# Mutating a minibinder against a t-SNARE coiled-coil protein

The target is a t-SNARE coiled-coil homology domain-containing protein from Methylobacterium.

Target sequence: MVGRSSDAGRTMSYESPTPDNNPVLRQVLGLRREMHEMTERQARAIDLVSRLGERMERGFDDVRRDVREVKSDLILMENRVLTAQSDILRIVRRADDGPDSDHDASRQP

Starting binder sequence: SGLTIEEQVAELRESAKELRQAIRNFEKSIREYEKVLKKNISEGLRAAANATIAEAEIGIAKAEAVIDKIEPLINL

Predicted complex (target, then binder):
């Protein structure tokens, strides 16, 4: 059975050793790679935060629009409720205080 | 919008306060009508009082629905 094996002791490099394969240069290039990868992760993280911020801003705008609409509706509804209240309560008070108040005008049992 | 997040939160907090005041006003009106409904009044006045109570209850429900949308945004 021929498997695709990589020996556990053999990692990283498929390059042959050459006079140009300097241990200090390899370390510098490795550090540059690490910095590049960190930069790429940070760029992706910034992009994700930016998209979340845009979604939150849209959510705020949607709710603020709903608030404005409801405040406008409630002003009209409050006007109707208070106008009806004034009219109805006046009619009821006149009925209570009218000339037909039996308690003051009546001596009969 | 042209507002910072802090300014938007402050605006929504003030709006929620105004909406809660509107709820209290409607509740007060409902209580006044409930007193009227306990009296011996004409069928027409009873129908009008009940219709007005129903409208005030709709106003309360509308205000509560929007307050429910506001609260998650201002809890921070």
């Amino acid at each position: 059975m021929v498997g695709r094996s990589s020996d556990a002791g053999r990692t990283m490099s498929y390059e042959s050793p050459t006079p140009d394969n300097n241990p200090v240069l390899r370390q510098v290039l490795g550090l540059r790679r690490e910095m590049h990868e960190m930069t790429e992760r940070q760029a992706r993280a910034i992009d994700l935060v930016s998209r979340l911020g845009e979604r939150m801003e849209r959510g705020f705008d949607d709710v603020r629009r709903d608030v404005r609409e409801v405040k406008s509706d409630l002003i009209l509804m409050e006007n109707r409720v208070l106008t009806a209240q004034s009219d109805i309560l006046r009619i009821v008070r006149r009925a209570d205080d009218g000339p037909d108040s039996d308690h003051d005008a009546s001596r009969q049992p | 919008s042209g507002l910072t997040i802090e300014e938007q939160v402050a605006e929504l907090r003030e709006s929620a306060k105004e909406l809660r005041q509107a709820i209290r006003n409607f509740e007060k009106s409902i209580r006044e009508y409930e007193k009227v409904l306990k009296k011996n009044i004409s069928e027409g006045l009873r129908a009008a009082a009940n219709a007005t109570i129903a409208e005030a209850e709709i106003g309360i429900a509308k205000a509560e629905a929007v307050i429910d949308k506001i609260e998650p945004l201002i809890n921070l």

Every structure and binding effect described here is computed, not measured.

## 1. L45Y

What does L45Y, in the binder's second helix, do to the starting design?

Result: The variant ranks worse. Binder Leu45 rests against target Ile88 and Ile91, whereas the tyrosine variant cannot be placed reliably on the target. A large, polar-tipped ring probably suits this aliphatic patch poorly. The starting design remains the incumbent, the best so far.

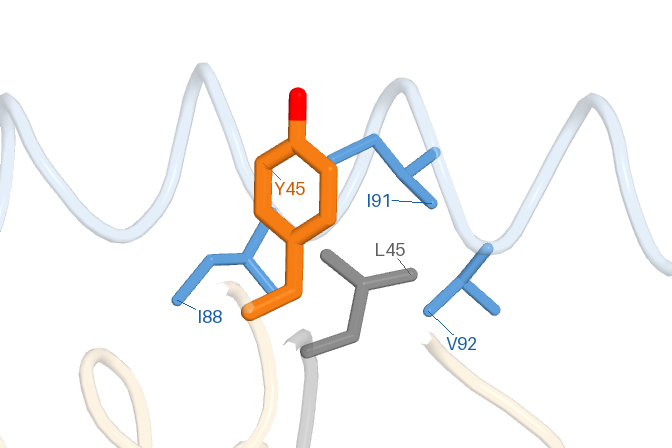
L45Y beside target Ile88, Ile91 and Val92, with the old side chain gray, the new one orange and target residues blue. Dashes in these pictures mark polar contacts in a single prediction; the text goes by what most predictions agree on, which may be fewer bonds.

## 2. E32K/L45M

How does E32K/L45M fare, pairing a first-helix charge reversal with a flexible hydrophobic side chain?

Result: Predicted binding is reduced, and both mutations are dropped. Binder Glu32 only grazes target Gln85, while Leu45 packs on target Ile88 and Ile91. Losing leucine's shape is a plausible cause, but the variant's placement is uncertain and the charge reversal may contribute.

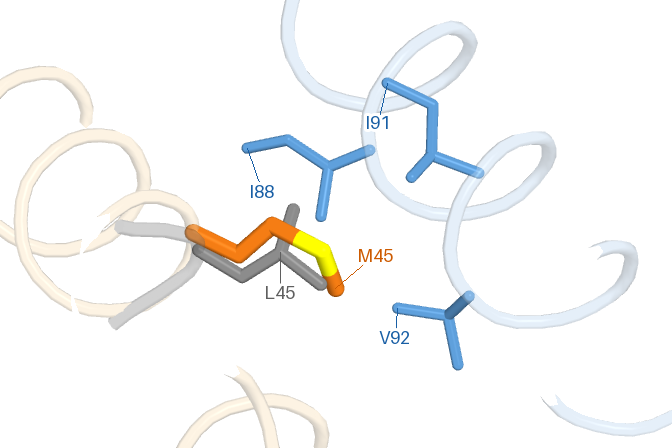
L45M with target Ile88, Ile91 and Val92.

## 3. S29A

What happens when S29A removes a hydroxyl from the first helix?

Result: Predicted binding is essentially unchanged, so the incumbent stays. Binder Ser29 hydrogen-bonds to target Gln85; alanine loses that bond and just brushes target Val81. The bond seems to add little, perhaps because water can serve its partners equally well.

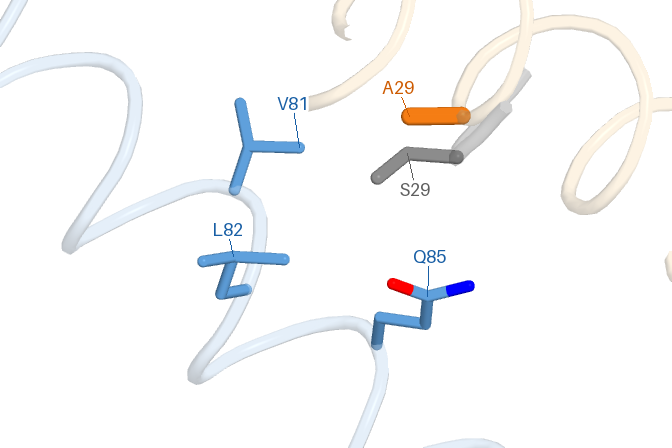
S29A with target Val81, Leu82 and Gln85.

## 4. L45F/L73Q

How does L45F/L73Q, which alters both ends of the second helix, compare?

Result: It comes out far behind in the prediction and is discarded. Binder Leu45 covers target Ile88 and Ile91, and binder Leu73 covers target Phe60 and Val63. With a rigid ring at one end and a polar amide at the other, no dependable binding arrangement emerges. Either hydrophobic patch, or both, may be disrupted.

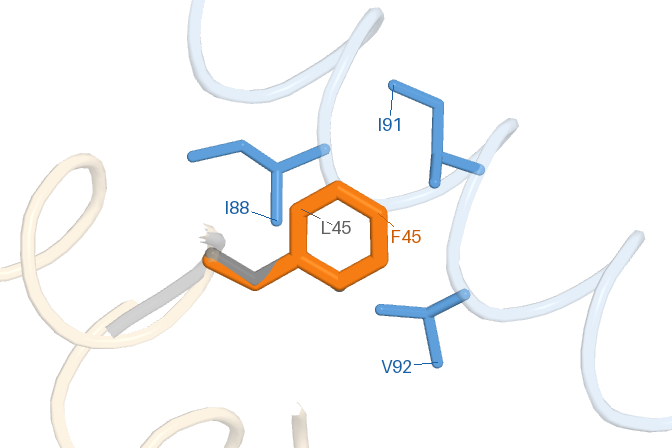
L45F with target Ile88, Ile91 and Val92.

## 5. F26L/S29A

What follows from F26L/S29A, which shrinks two first-helix side chains?

Result: The modelled interaction gets weaker, and the incumbent stands. Binder Phe26 spans target Leu74, Met77, Glu78 and Val81; leucine keeps only Glu78. Binder Ala29 skims target Val81 and Gln85. Although binder Ser15 gains target Val67, the second helix loses packing on target Met77, Arg80 and Ala84. Since S29A alone is neutral, the missing ring is the likely cause.

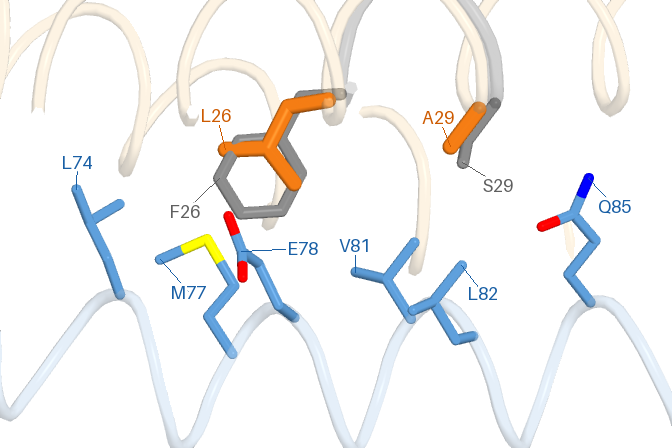
F26L/S29A with target Leu74, Met77, Glu78, Val81, Leu82 and Gln85.

## 6. K62T/A63G

Where does K62T/A63G, midway along the second helix, rank?

Result: It ranks far worse and is not kept. Binder Lys62 forms a salt bridge with target Asp73, and binder Ala63 lightly touches target Val70 and Leu74. The variant has no trustworthy placement. Threonine cannot supply the positive charge, and both new residues favor helices less, so lost pairing or a looser helix could be responsible.

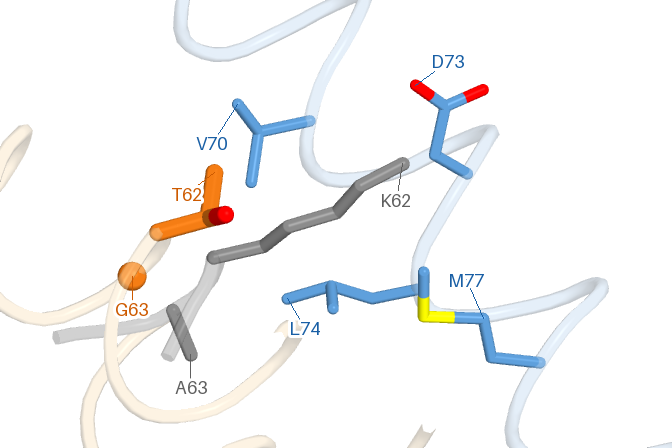
K62T/A63G with target Val70, Asp73, Leu74 and Met77.

## 7. Q8N/L73I

What is the effect of Q8N/L73I, conservative changes near the binder's two termini?

Result: Predicted binding is improved, and this variant becomes the incumbent. Binder Asn8 still lies against target Phe60 but hydrogen-bonds to target Arg64 instead of Glu57. Binder Ile73 retains target Phe60 and Val63. Binder Leu12, Ser15 and Leu19 gain target Val63, Val67 and Val70 respectively, while binder Lys69 leaves Val63. The first helix may sit more snugly, though neither mutation can be credited alone.

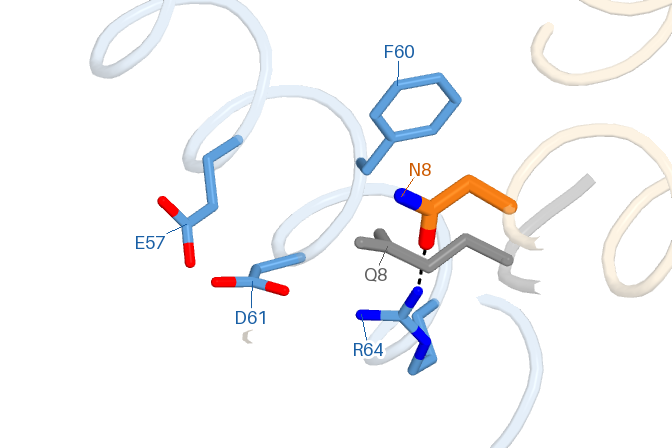
Q8N with target Glu57, Phe60, Asp61 and Arg64.

## 8. E43P

Does E43P, at the start of the second helix, change the ranking?

Result: The variant ranks about the same and is not adopted. Neither glutamate nor proline makes lasting contact with the target here. Proline is often tolerated in a helix's first turn, which may explain why it costs so little.

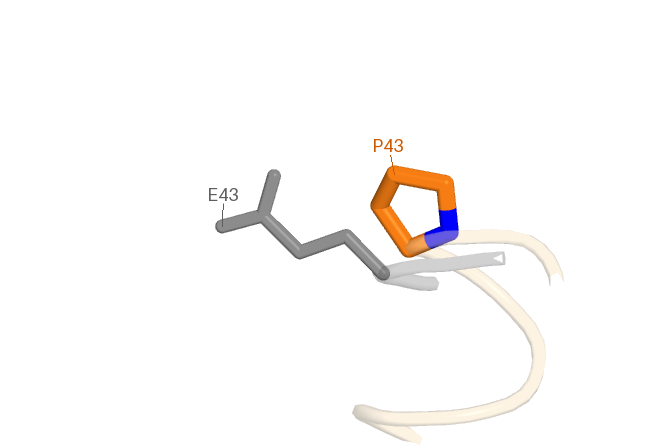
E43P, with no target residue near enough to draw.

## 9. S15E/G59A

How does S15E/G59A, which enlarges a residue on each helix, perform?

Result: It comes out level in the prediction, leaving the incumbent in place. Binder Glu15 keeps serine's contact with target Val67 and adds a salt bridge to target Lys71. Binder Ala59 packs on target Met77, which glycine only grazes. The contacts do not explain why these additions bring no gain.

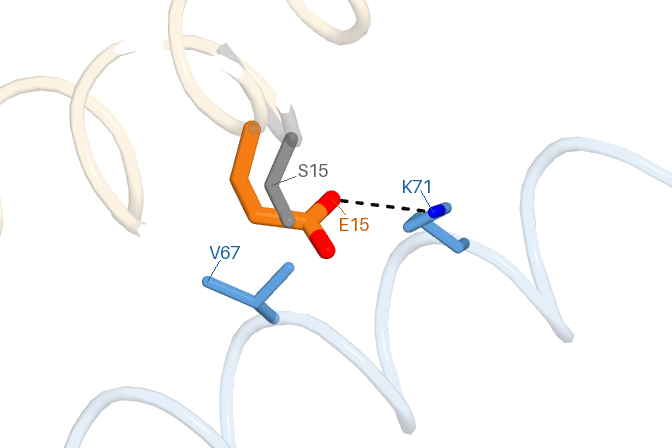
S15E with target Val67 and Lys71.

## 10. N8W/E11S

What does N8W/E11S do early in the first helix?

Result: The modelled interaction gets much weaker, and the variant is set aside. Binder Trp8 still meets target Phe60, but target Arg64 loses its hydrogen bond to Asn8 and its salt bridge to Glu11. Binder Ser11 makes no steady contact. Binder Val9 and Leu12 also come off Phe60, and Leu12 off target Val63. Tryptophan may wedge the helices apart, although its effect cannot be separated from that of E11S.

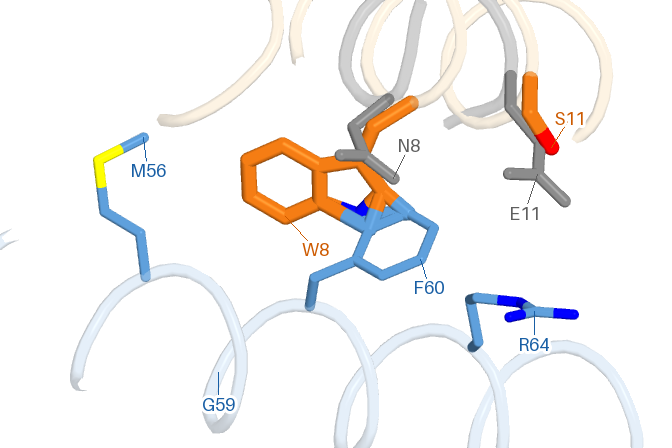
N8W/E11S with target Met56, Gly59, Phe60 and Arg64.

## 11. A48Y/E55Y

How does the design respond to A48Y/E55Y, two tyrosines on the second helix?

Result: Predicted binding is sharply reduced, so neither is kept. Binder Ala48 just reaches target Ile88, while binder Glu55 lies along target Arg80 and Val81 and pairs with the arginine's charge. The variant cannot be positioned with confidence, possibly because the rings need more room than this face offers.

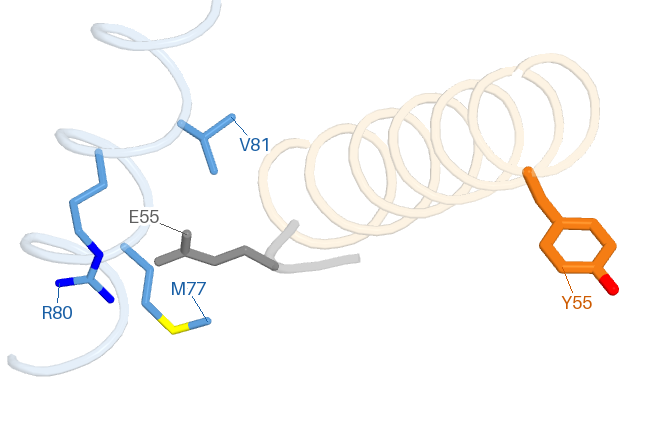
E55Y with target Met77, Arg80 and Val81, the variant overlaid on the earlier design's pose.

## 12. E55V/I58L

What about E55V/I58L, on neighboring turns of the second helix?

Result: The variant comes out ahead in the prediction and is the new incumbent. Binder Val55 gives up the salt bridge to target Arg80 but packs on target Met77, Arg80 and Val81. Binder Leu58 contacts Met77 as isoleucine does, and binder Lys62 now joins it, while binder Glu11 loses packing on target Arg64. Better burial of the methionine may outweigh the lost charge pair, with the two mutations' shares unknown.

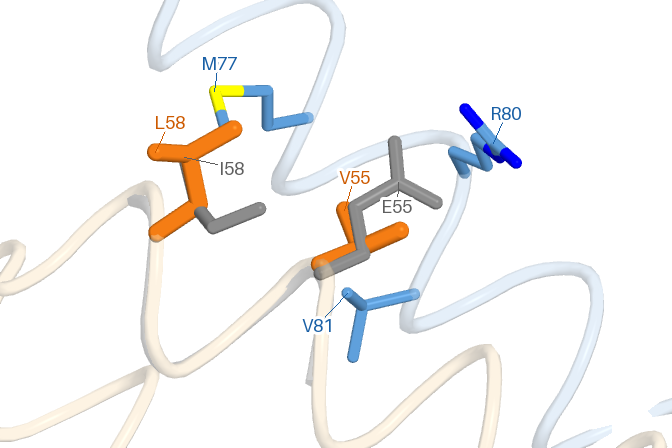
E55V/I58L with target Met77, Arg80 and Val81.

## 13. N8Q/T52A

What happens when N8Q/T52A restores the original glutamine and trims a second-helix residue?

Result: Predicted binding is about unchanged, and the incumbent remains. Binder Gln8 keeps target Phe60 without the hydrogen bond to target Arg64. Binder Ala52 only skims target Val81 and Ala84, where threonine packs, and binder Phe26 loses Val81. Neither Asn8 nor Thr52 appears essential in this binder.

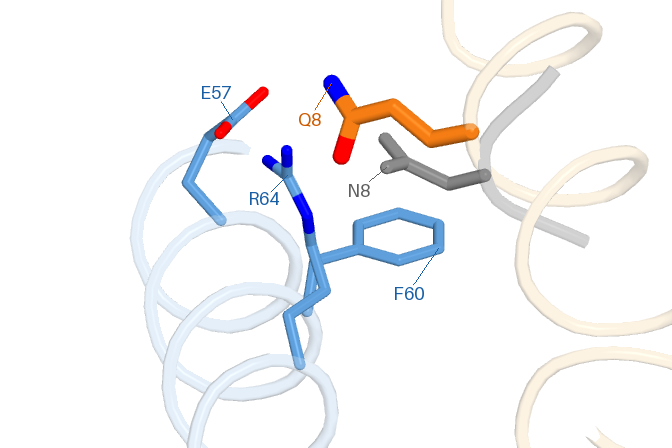
N8Q with target Glu57, Phe60 and Arg64.

## 14. N8Q/A63V

How does the same reversion fare in N8Q/A63V, with a branched residue added to the second helix?

Result: This variant ranks far worse and is dropped. Binder Gln8 again keeps only target Phe60. Binder Val63 presses on target Leu74, which alanine scarcely reaches, and binder Ser15 loses target Val67. Because the previous variant tolerates N8Q, suspicion falls on A63V, which may crowd a tight space.

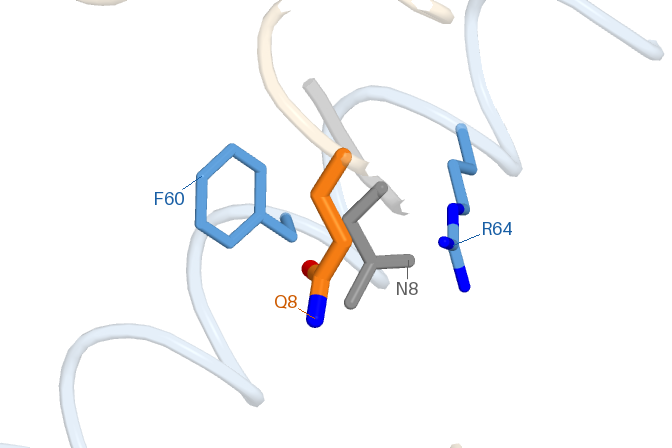
N8Q with target Phe60 and Arg64.

## 15. G59M

What does G59M do by putting a long side chain in the middle of the second helix?

Result: The variant falls far behind in the prediction, so glycine stays. Binder Gly59 lightly touches target Leu74 and Met77; methionine packs on both and on target Asp73. However, binder Leu19, Thr52 and Leu58 lose target Val70, Ala84 and Met77 respectively. With alanine tolerated in variant 9, the likely problem is bulk that props the interface open.

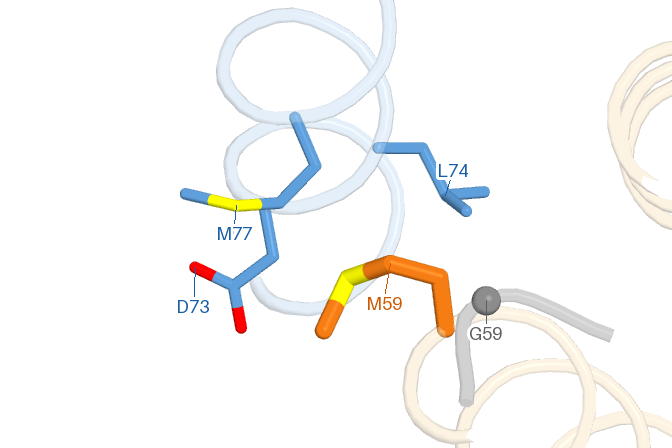
G59M with target Asp73, Leu74 and Met77.

## 16. Y33L

How does Y33L, late in the first helix, compare with the incumbent?

Result: The modelled interaction gets stronger, and the mutation is carried forward. Binder Tyr33 packs on target Gln85 and Ile88 and hydrogen-bonds to the backbone of target Val81 and Gln85. Leucine keeps the packing without those bonds, and binder Ala56 gains target Val81. The smaller side chain may let the helices settle closer, while an already hydrogen-bonded helical backbone probably gains little from tyrosine's hydroxyl.

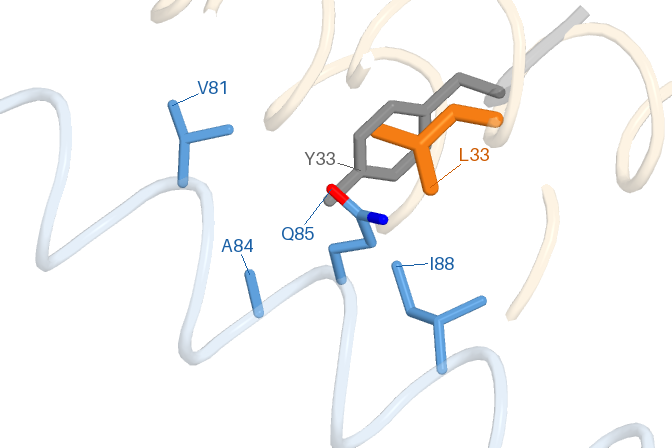
Y33L with target Val81, Ala84, Gln85 and Ile88.

## 17. S1R/E11F

What comes of S1R/E11F, in the N-terminal loop and first helix?

Result: The ranking holds about steady, and neither mutation is adopted. Binder Arg1 trades serine's hydrogen bonding with target Glu57 for a salt bridge to target Asp61. Binder Phe11 loses the salt bridge to target Arg64 but packs on it and on target Val67, and binder Leu3 also gains Arg64. Gains and losses may cancel.

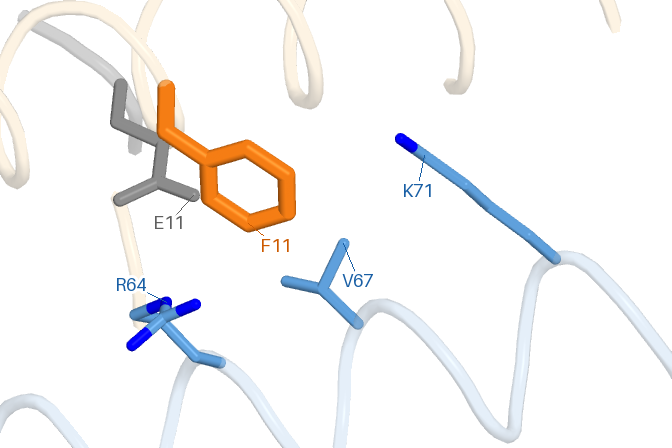
E11F with target Arg64, Val67 and Lys71.

## 18. S29T

Does S29T, which adds a methyl group on the first helix, make a difference?

Result: Predicted binding is effectively unchanged, so serine stays. Binder Thr29 preserves the hydrogen bond to target Gln85 and adds packing on target Val81 and Gln85, but binder Ala56 loses Val81. Together with S29A, this suggests that several small side chains serve equally well.

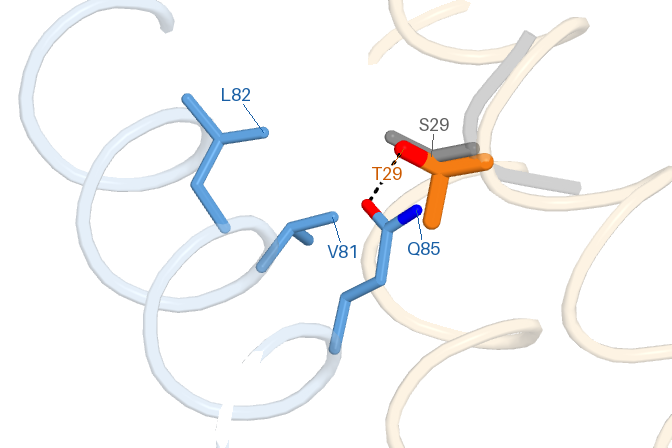
S29T with target Val81, Leu82 and Gln85.

## The final design and what the target wants

The best design is variant 16, carrying Q8N/Y33L/E55V/I58L/L73I. It ranks far better than the start, and its interface is predicted with confidence.

Final binder sequence: SGLTIEENVAELRESAKELRQAIRNFEKSIRELEKVLKKNISEGLRAAANATIAVAELGIAKAEAVIDKIEPIINL

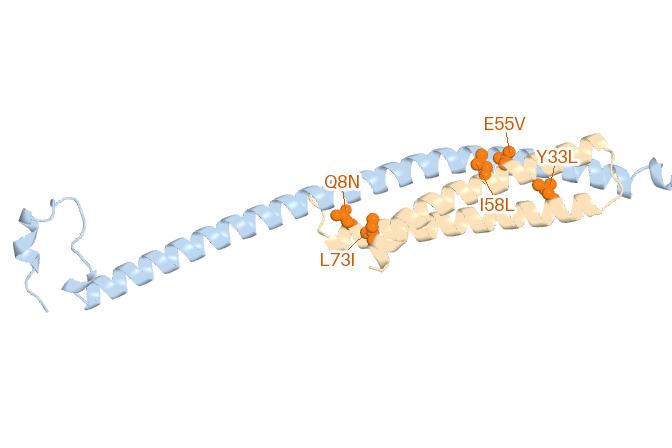
The whole final complex, with the target pale blue, the binder pale orange and side chains that differ from the start as orange spheres.

The predictions favor close hydrophobic packing along the target helix. At one end, binder Val9, Leu12 and Ile73 gather around target Phe60. In the middle, binder Phe26 spans target Leu74 to Val81, and the aliphatic pair of binder Val55 and Leu58 covers target Met77. At the other end, leucine is preferred to tyrosine at binder positions 33 and 45, against target Ile88.

Complementary charges flank this stripe: binder Glu11, Glu18, Lys39, Lys62 and Lys69 pair with target Arg64, Lys71, Asp96, Asp73 and Asp66 respectively. None is tested alone, and an extra salt bridge does not necessarily improve predicted binding.

The predictions also favor small residues at binder positions 59 and 63, and accept alanine, serine or threonine at 29. They disfavor shrinking binder Phe26, replacing binder Leu45 and, on the evidence of paired mutations only, placing large rings at 8, 48 or 55, a polar residue at 73, or helix-weakening residues at 62 and 63. A side chain that gains contacts of its own can still weaken the modelled interaction if packing is lost elsewhere.